Student: How does a binder cover a helical surface where aromatic and aliphatic side chains lie among charged ones, without burying a charge that has no partner? That is the problem posed by this DUF309 domain-containing protein from Ignavibacteria.

The target sequence is: MFKQIEEGVKLFNEHDFFAAHDFFENLWMNAESSDRLFFQGMLQISVGGYHLLNQNYKGSLSQYKKGTEKLTNYLPDYKGIQLDILLQKIDNIIQDLEIYFSQGKIEITSNKIPKIEKI

The starting design, an 89-residue minibinder, is: MDDDDDDDDDERREAQRELRRELFRIFRIARRIVRALAGDGSVSREDLESFFEAVLGELEESAPDAGMRELVDEAKERMEDWLDIFFPE

In silico complex, binder last:
């Protein structure tokens, strides 16, 4: 359960988002069909963080939206992590990015990127 | 009944696993190619996107069942994600 994803969670929480995305992509390649959407969602929120740190706000918004949409299928918790809390905090980032593109007045910072928390 | 039916099911499952492994081998090679060509600057994002859409489209048309077709669709999305990483706008 959590041991399967533990290293990816650690990489995500350290903001090593490219490595986190790689980790979850490798899990996707070997996953049972029921877990493929979960690992895709996890790799996409990692790419969302990657883009955010590189100030690619268009890419960040796109990937966060795709990833959170997939992860709603596993709410509230899955494989030992609190998904409902994670998705709520990522939705806050999505809202900030949408305001950024509509108004251009808001500062986008990476300090809102949530930690993935264990149950 | 029985042993022959079991052998056929095992062979079918092994063939599906083999096909899945080959898809992901191709997928990992494609990722390495995208990464290398992005660094080179000699190929546009649009060219690579068109190339991979053609390759994955042929795999999708050749897919033996809905499960494999779904896996090809997933690979298409992964490829688009890579293009965004290596060819950022």
């Amino acid at each position: 359960m959590f041991k399967q994803i533990e290293e990816g969670v650690k990489l995500f929480n350290e903001h090593d988002f490219f490595a986190a995305h790689d980790f979850f992509e490798n899990l996707w390649m070997n996953a049972e069909s029921s877990d493929r959407l979960f690992f895709q969602g996890m790799l996409q929120i990692s790419v969302g963080g990657y883009h955010l740190l590189n100030q690619n706000y268009k890419g960040s918004l796109s990937q966060y939206k795709k990833g959170t949409e997939k992860l709603t299928n596993y709410l509230p918790d899955y494989k030992g992590i609190q998904l409902d809390i994670l998705l709520q905090k990522i939705d806050n980032i999505i809202q900030d990015l949408e305001i950024y593109f509509s108004q251009g007045k808001i500062e986008i910072t990476s300090n809102k990127i949530p930690k993935i928390e264990k149950i | 009944m029985d042993d022959d039916d079991d052998d056929d099911d095992d062979e079918r499952r092994e063939a599906q696993r083999e096909l899945r492994r080959e898809l992901f081998r191709i997928f990992r090679i494609a990722r390495r190619i995208v990464r290398a060509l992005a660094g080179d600057g000699s190929v546009s994002r649009e060219d690579l996107e068109s190339f991979f859409e053609a390759v994955l489209g042929e795999l999708e048309e050749s897919a033996p069942d809905a499960g494999m077709r779904e896996l090809v669709d997933e690979a298409k999305e992964r490829m688009e994600d890579w293009l965004d990483i290596f060819f950022p706008e």

Tutor: Each variant alters the best design so far and is compared with it. All structures and outcomes here are computed predictions, not measurements.

Student: What does E74→D + A75→K + D81→F do to the binder?

Tutor: Predicted binding is greatly reduced, with no reliable pose. In the starting design, E74 hydrogen-bonds to target W28 and Q40 and pairs with R36, while binder D81 hydrogen-bonds to target Q44 and Q63. A shorter acid or added bulk could disrupt these contacts, but the effects cannot be separated.

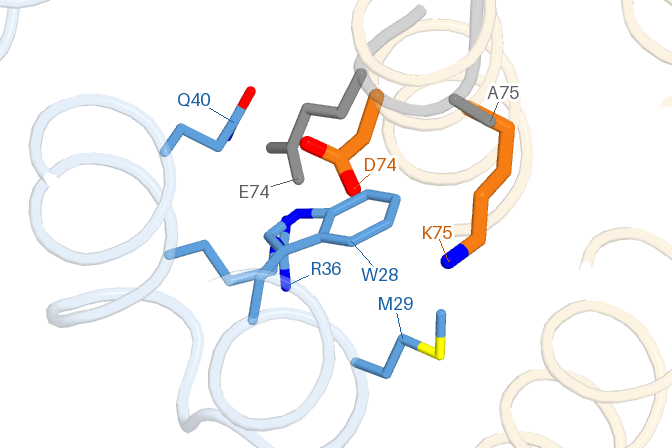
E74→D and A75→K are laid onto the earlier pose near target W28, M29, R36 and Q40, with old side chains gray, new ones orange and target residues blue. These views use one predicted model apiece and draw its polar contacts as dashes; the text follows the consensus of the predictions, so the two can differ.

Student: And F24→S + R28→W + F86→V?

Tutor: This is predicted to be very harmful, leaving the placement uncertain. Originally F24 rests on target W28 and M29, R28 on target M29, and F86 on target F18. Losing both phenyl rings may remove too much nonpolar surface, though the tryptophan could also contribute.

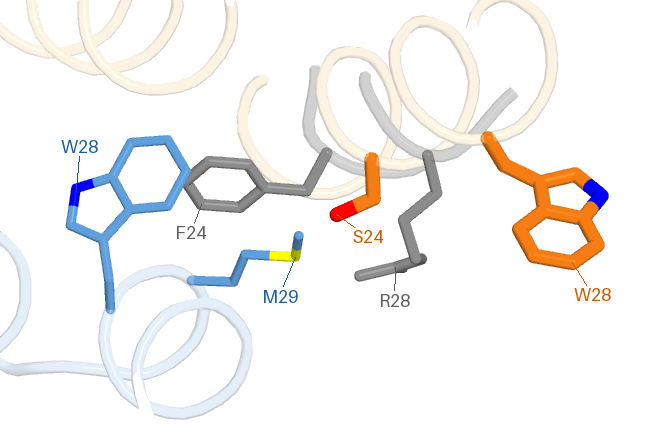
R28→W and F24→S are overlaid on the earlier pose beside target W28 and M29.

Student: What about R35→S alone?

Tutor: It is expected to reduce affinity sharply. Arginine lies against target F18, which serine does not reach. Binder F27 also loses its packing on target E25, W28 and M29, suggesting a wider shift along the first helix.

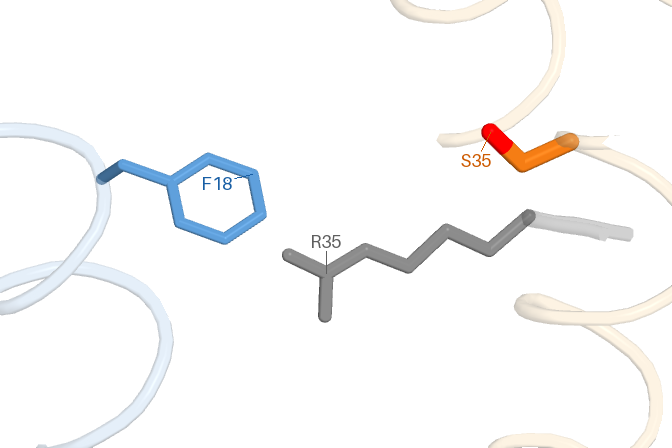
R35→S is shown with target F18.

Student: How does R31→Q + L71→N + R78→E fare?

Tutor: Predicted binding falls steeply, and no dependable pose emerges. The substitutions remove R31's charge, which pairs with target D22 and E25, and the leucine lying against target R36. They also put an acid where R78 contacts target W28, Q40 and L43. Any of these could matter.

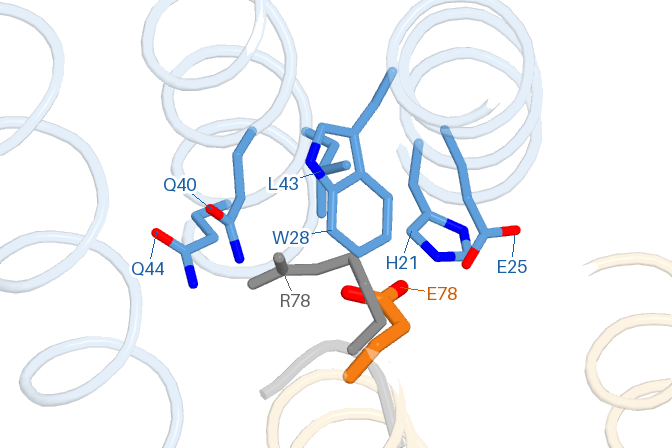
R78→E is shown among target H21, E25, W28, Q40, L43 and Q44.

Student: What happens with D81→H?

Tutor: That is predicted to be severely harmful, with no convincing pose. Aspartate hydrogen-bonds to target Q44 and Q63. Histidine can form hydrogen bonds too, but its ring may be too bulky here.

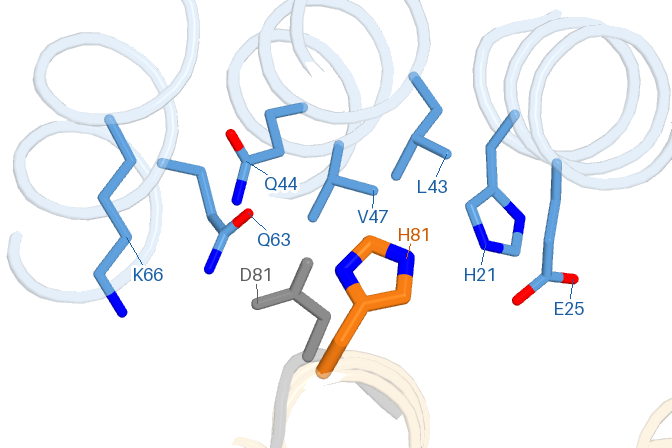
D81→H is shown near target L43, Q44, V47, Q63 and K66.

Student: And F86→I?

Tutor: Expected affinity drops substantially. Phenylalanine packs against target F18, whereas isoleucine makes no lasting contact, and binder F27 loses contact with target E25 and W28. Being hydrophobic seems insufficient; the ring's reach and flat face probably matter.

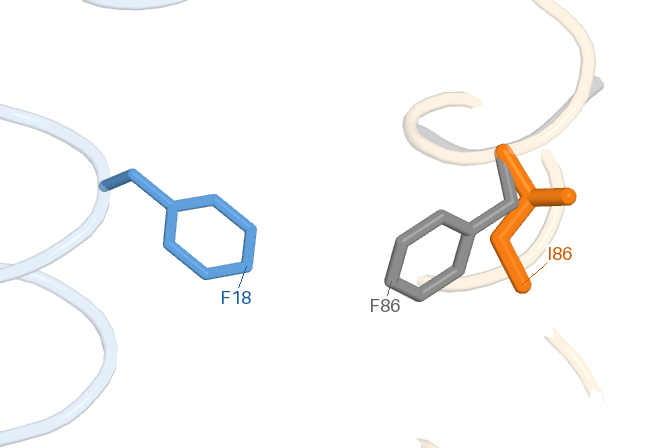
F86→I is shown beside target F18.

Student: What does F27→Y do?

Tutor: Predicted binding is improved. Tyrosine keeps the ring's packing on target E25, W28 and M29 and adds a hydrogen bond to E25, so its hydroxyl appears to suit the polar edge of this patch. Binder W82 also gains packing on target F18 and H21. Y27 is carried forward.

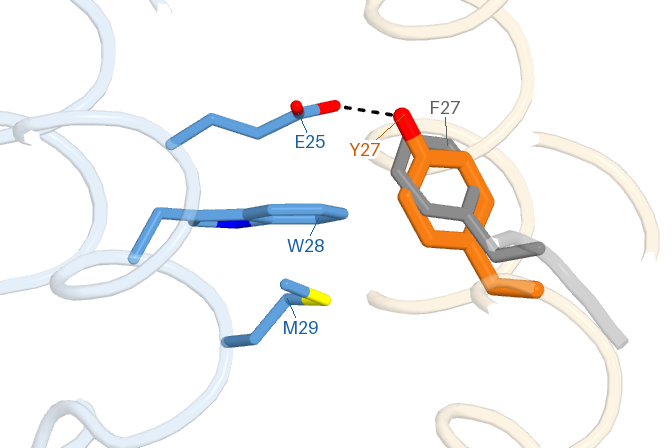
F27→Y is shown with target E25, W28 and M29.

Student: What about R78→L?

Tutor: It is predicted to be strongly harmful. Leucine still touches target W28 and L43 and removes a positive charge near target K70, but it cannot replace arginine's hydrogen bond to target Q40. Binder E74 loses its bond to Q40 as well, perhaps leaving that amide poorly satisfied.

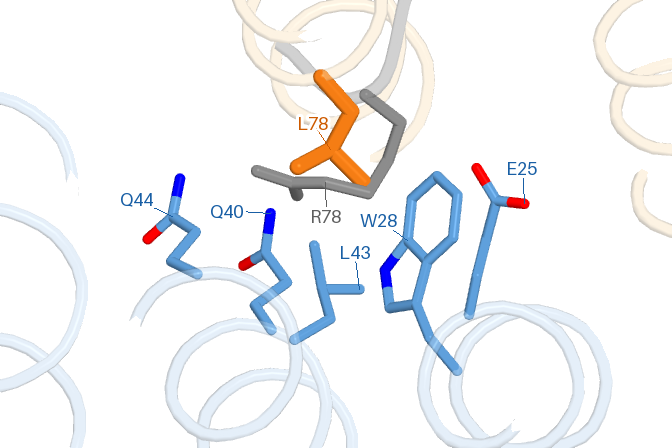
R78→L is shown among target E25, W28, Q40, L43 and Q44.

Student: How about R31→T + E74→Y + W82→S?

Tutor: Predicted binding is much reduced, and the pose becomes unreliable. R31 and E74 give up the charges that pair with target E25 and R36, respectively, and W82 gives up the ring covering target F18 and H21. The blame cannot be divided.

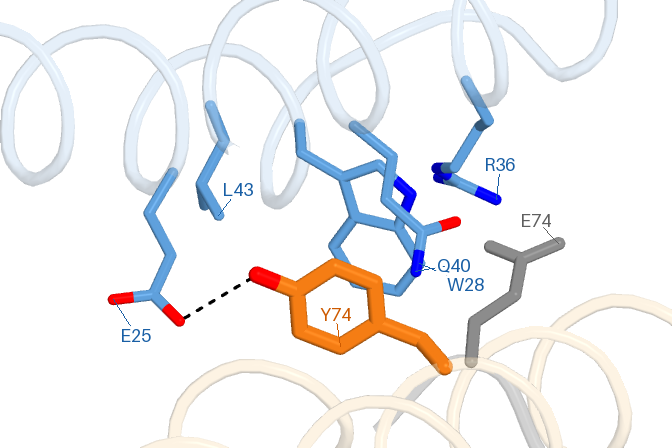
E74→Y is shown near target E25, W28, R36, Q40 and L43.

Student: And R78→L + D81→T + D84→S?

Tutor: This combination is expected to enhance affinity. L78 now packs on target W28, Q40, L43 and Q44. Where aspartate bonded to target Q63, T81 bonds to both Q44 and Q63 and packs on L43 and V47. Binder S84 hydrogen-bonds to target H51, which aspartate only grazed.

Leucine alone is predicted to hurt, so one or both companions change the result. Perhaps removing arginine pays only when nearby acids go too, making the patch easier to bury. All three are carried forward.

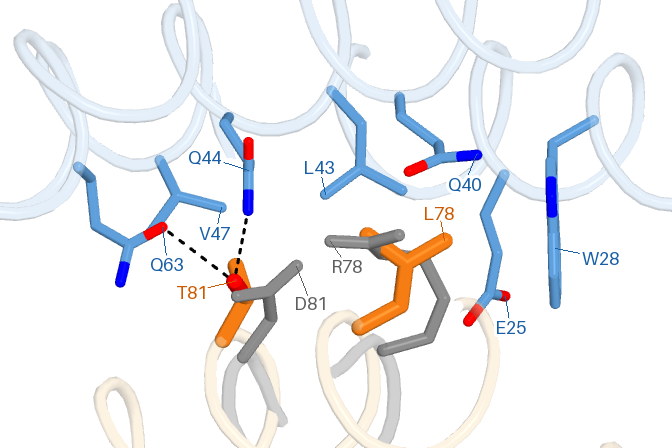
R78→L and D81→T are shown with target W28, Q40, L43, Q44, V47 and Q63.

Student: What does E70→Q do?

Tutor: It is predicted to be harmless, without a gain. Glutamine only brushes target R36, where glutamate forms a salt bridge. That bridge seems dispensable, so the design keeps E70 without depending on it.

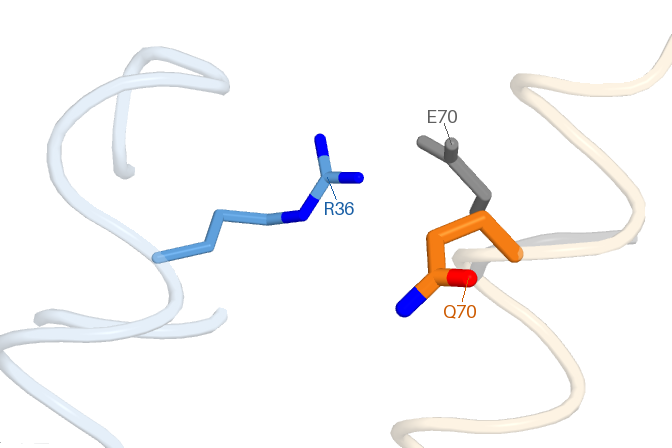
E70→Q is shown beside target R36.

Student: And F24→N?

Tutor: Predicted binding is reduced. Phenylalanine covers target W28 and M29, while asparagine hardly reaches M29. A small amide is probably a poor cover for these nonpolar side chains.

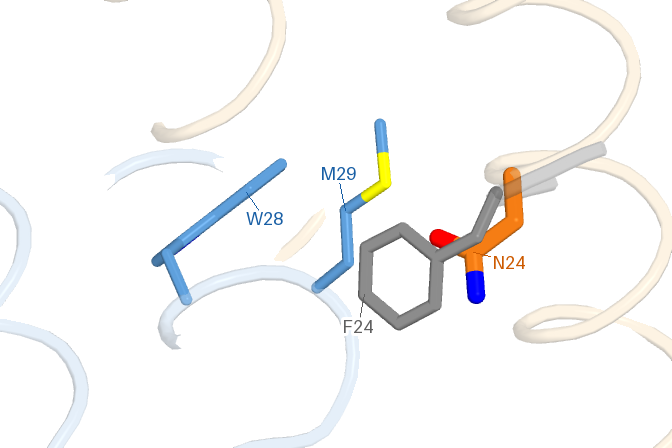
F24→N is shown with target W28 and M29.

Student: What about R20→K?

Tutor: It is predicted to be helpful, though the local contacts do not explain why. Arginine has no stable contact in the best design so far, and lysine only grazes target M29. Elsewhere, binder L71 and A75 gain packing on target W28, and F86 on target F18, which may reflect better seating. K20 is carried forward.

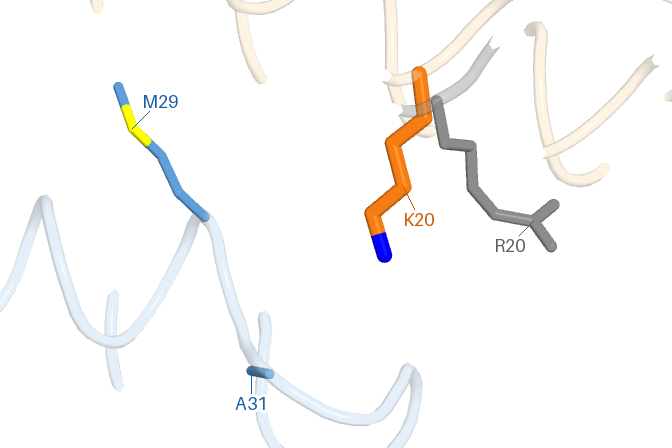
R20→K is shown near target M29 and A31.

Student: How does D73→A + A75→S + E89→Q fare?

Tutor: Predicted binding is essentially unchanged. Position 73 stays clear of the target, serine packs on target W28 as alanine does, and Q89 still touches target K58 without the salt bridge. That charge pair appears optional, and the variant is not adopted.

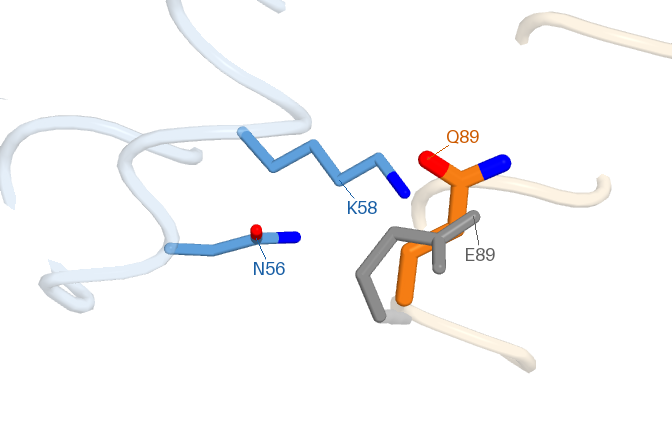
E89→Q is shown with target N56 and K58.

Student: And R31→I + R35→Q + L78→K?

Tutor: Together they are expected to reduce affinity considerably. I31 loses the salt bridges to target D22 and E25, and Q35 loses a faint contact with target F18. K78 reaches target H21 and E25 but gives up leucine's packing on Q40 and Q44. Its new salt bridge to E25 apparently cannot offset the combined losses.

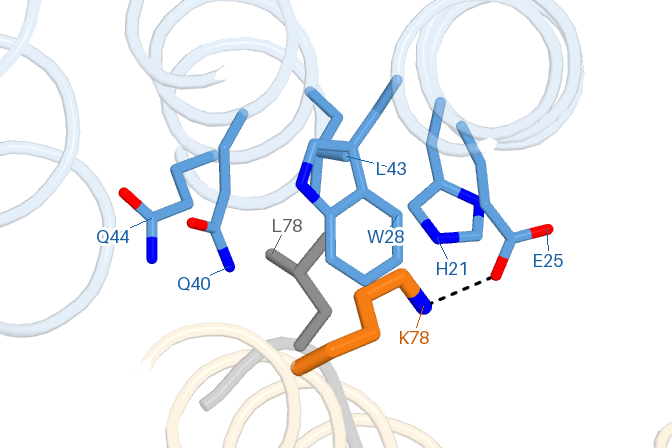
L78→K is shown among target H21, E25, W28, Q40, L43 and Q44.

Student: What happens with E77→D?

Tutor: Predicted binding stays about the same. Aspartate preserves the hydrogen bond to target Q44 and the salt bridge to K70, and also pairs with K66. Either acid seems to suit these flexible lysines, and E77 stays.

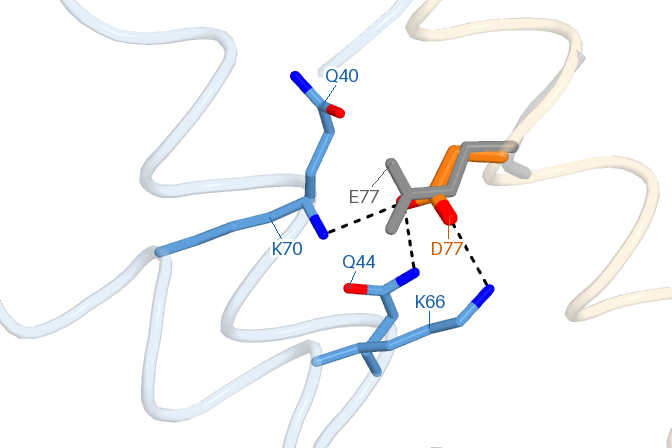
E77→D is shown with target Q40, Q44, K66 and K70.

Student: What about F24→K + E77→L + L78→S?

Tutor: This is predicted to be highly harmful. K24 keeps contact with target M29 and bonds to N30, but leaves W28. L77 loses the polar links to target Q44 and K70. S78 bonds to target Q40 but no longer packs on L43 or Q44. The new hydrogen bonds seem a poor exchange, though no single cause is isolated.

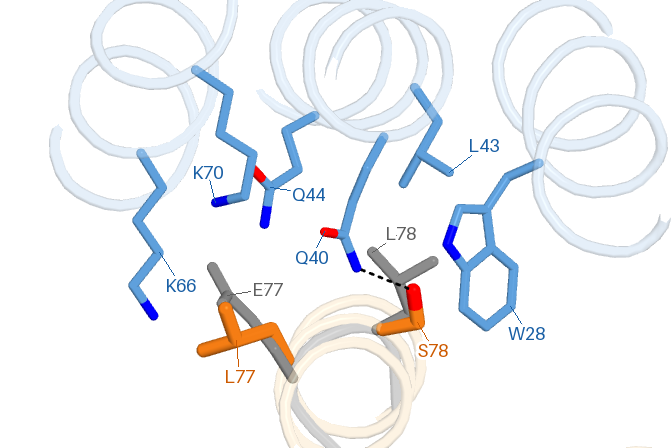
L78→S and E77→L are shown near target W28, Q40, L43, Q44, K66 and K70.

Student: And D10→E?

Tutor: Expected affinity is effectively unchanged. Neither acid makes a lasting contact with the target, which probably explains the indifference, and D10 stays.

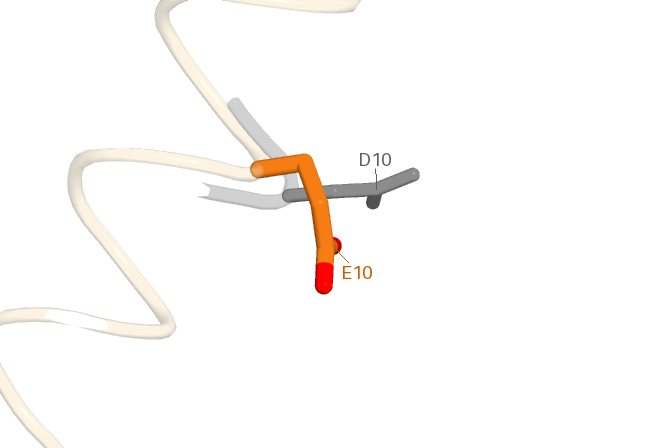
D10→E is shown with no target residue close enough to be drawn.

Student: Which design comes out best overall?

Tutor: The one carrying R20→K + F27→Y + R78→L + D81→T + D84→S. Its predicted binding is greatly improved over the start, and its interface is modelled with confidence.

Its sequence is: MDDDDDDDDDERREAQRELKRELFRIYRIARRIVRALAGDGSVSREDLESFFEAVLGELEESAPDAGMRELVDEAKELMETWLSIFFPE

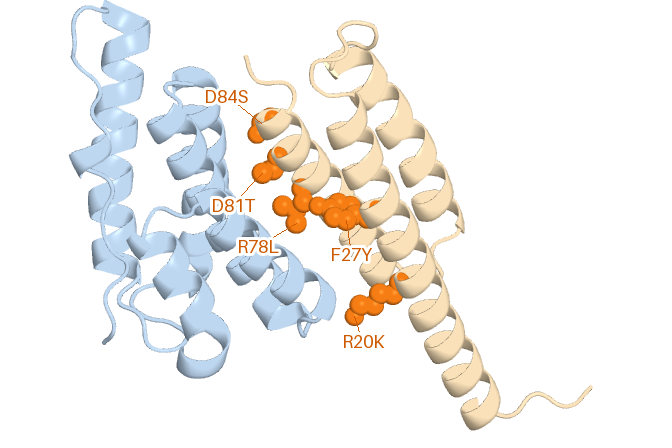
The final complex is shown with the target pale blue, the binder pale orange and side chains that differ from the start as orange spheres.

Student: So what does this target want from a binder?

Tutor: The predictions favor aromatic cover on two patches: binder F24 and Y27 over target W28 and M29, and binder W82 and F86, helped by I85, around target F18. Between them, they favor leucine at 78 and threonine at 81 against target L43 and its neighbors, taken together with serine at 84 facing target H51.

The favored design also matches charges, with binder R31 facing target D22 and E25, E74 facing target R36, and an acid at 77 facing target K70. Those charges are only ever removed or, at 74, shortened alongside other substitutions, so their individual worth is uncertain. The salt bridges from binder positions 70 and 89 look expendable, and lysine is favored over arginine at 20 for unclear reasons.

The predictions argue against replacing the rings at 24 or 86 with smaller side chains, putting a ring at 81, shortening R35 to serine, or introducing L78 while both neighboring aspartates remain.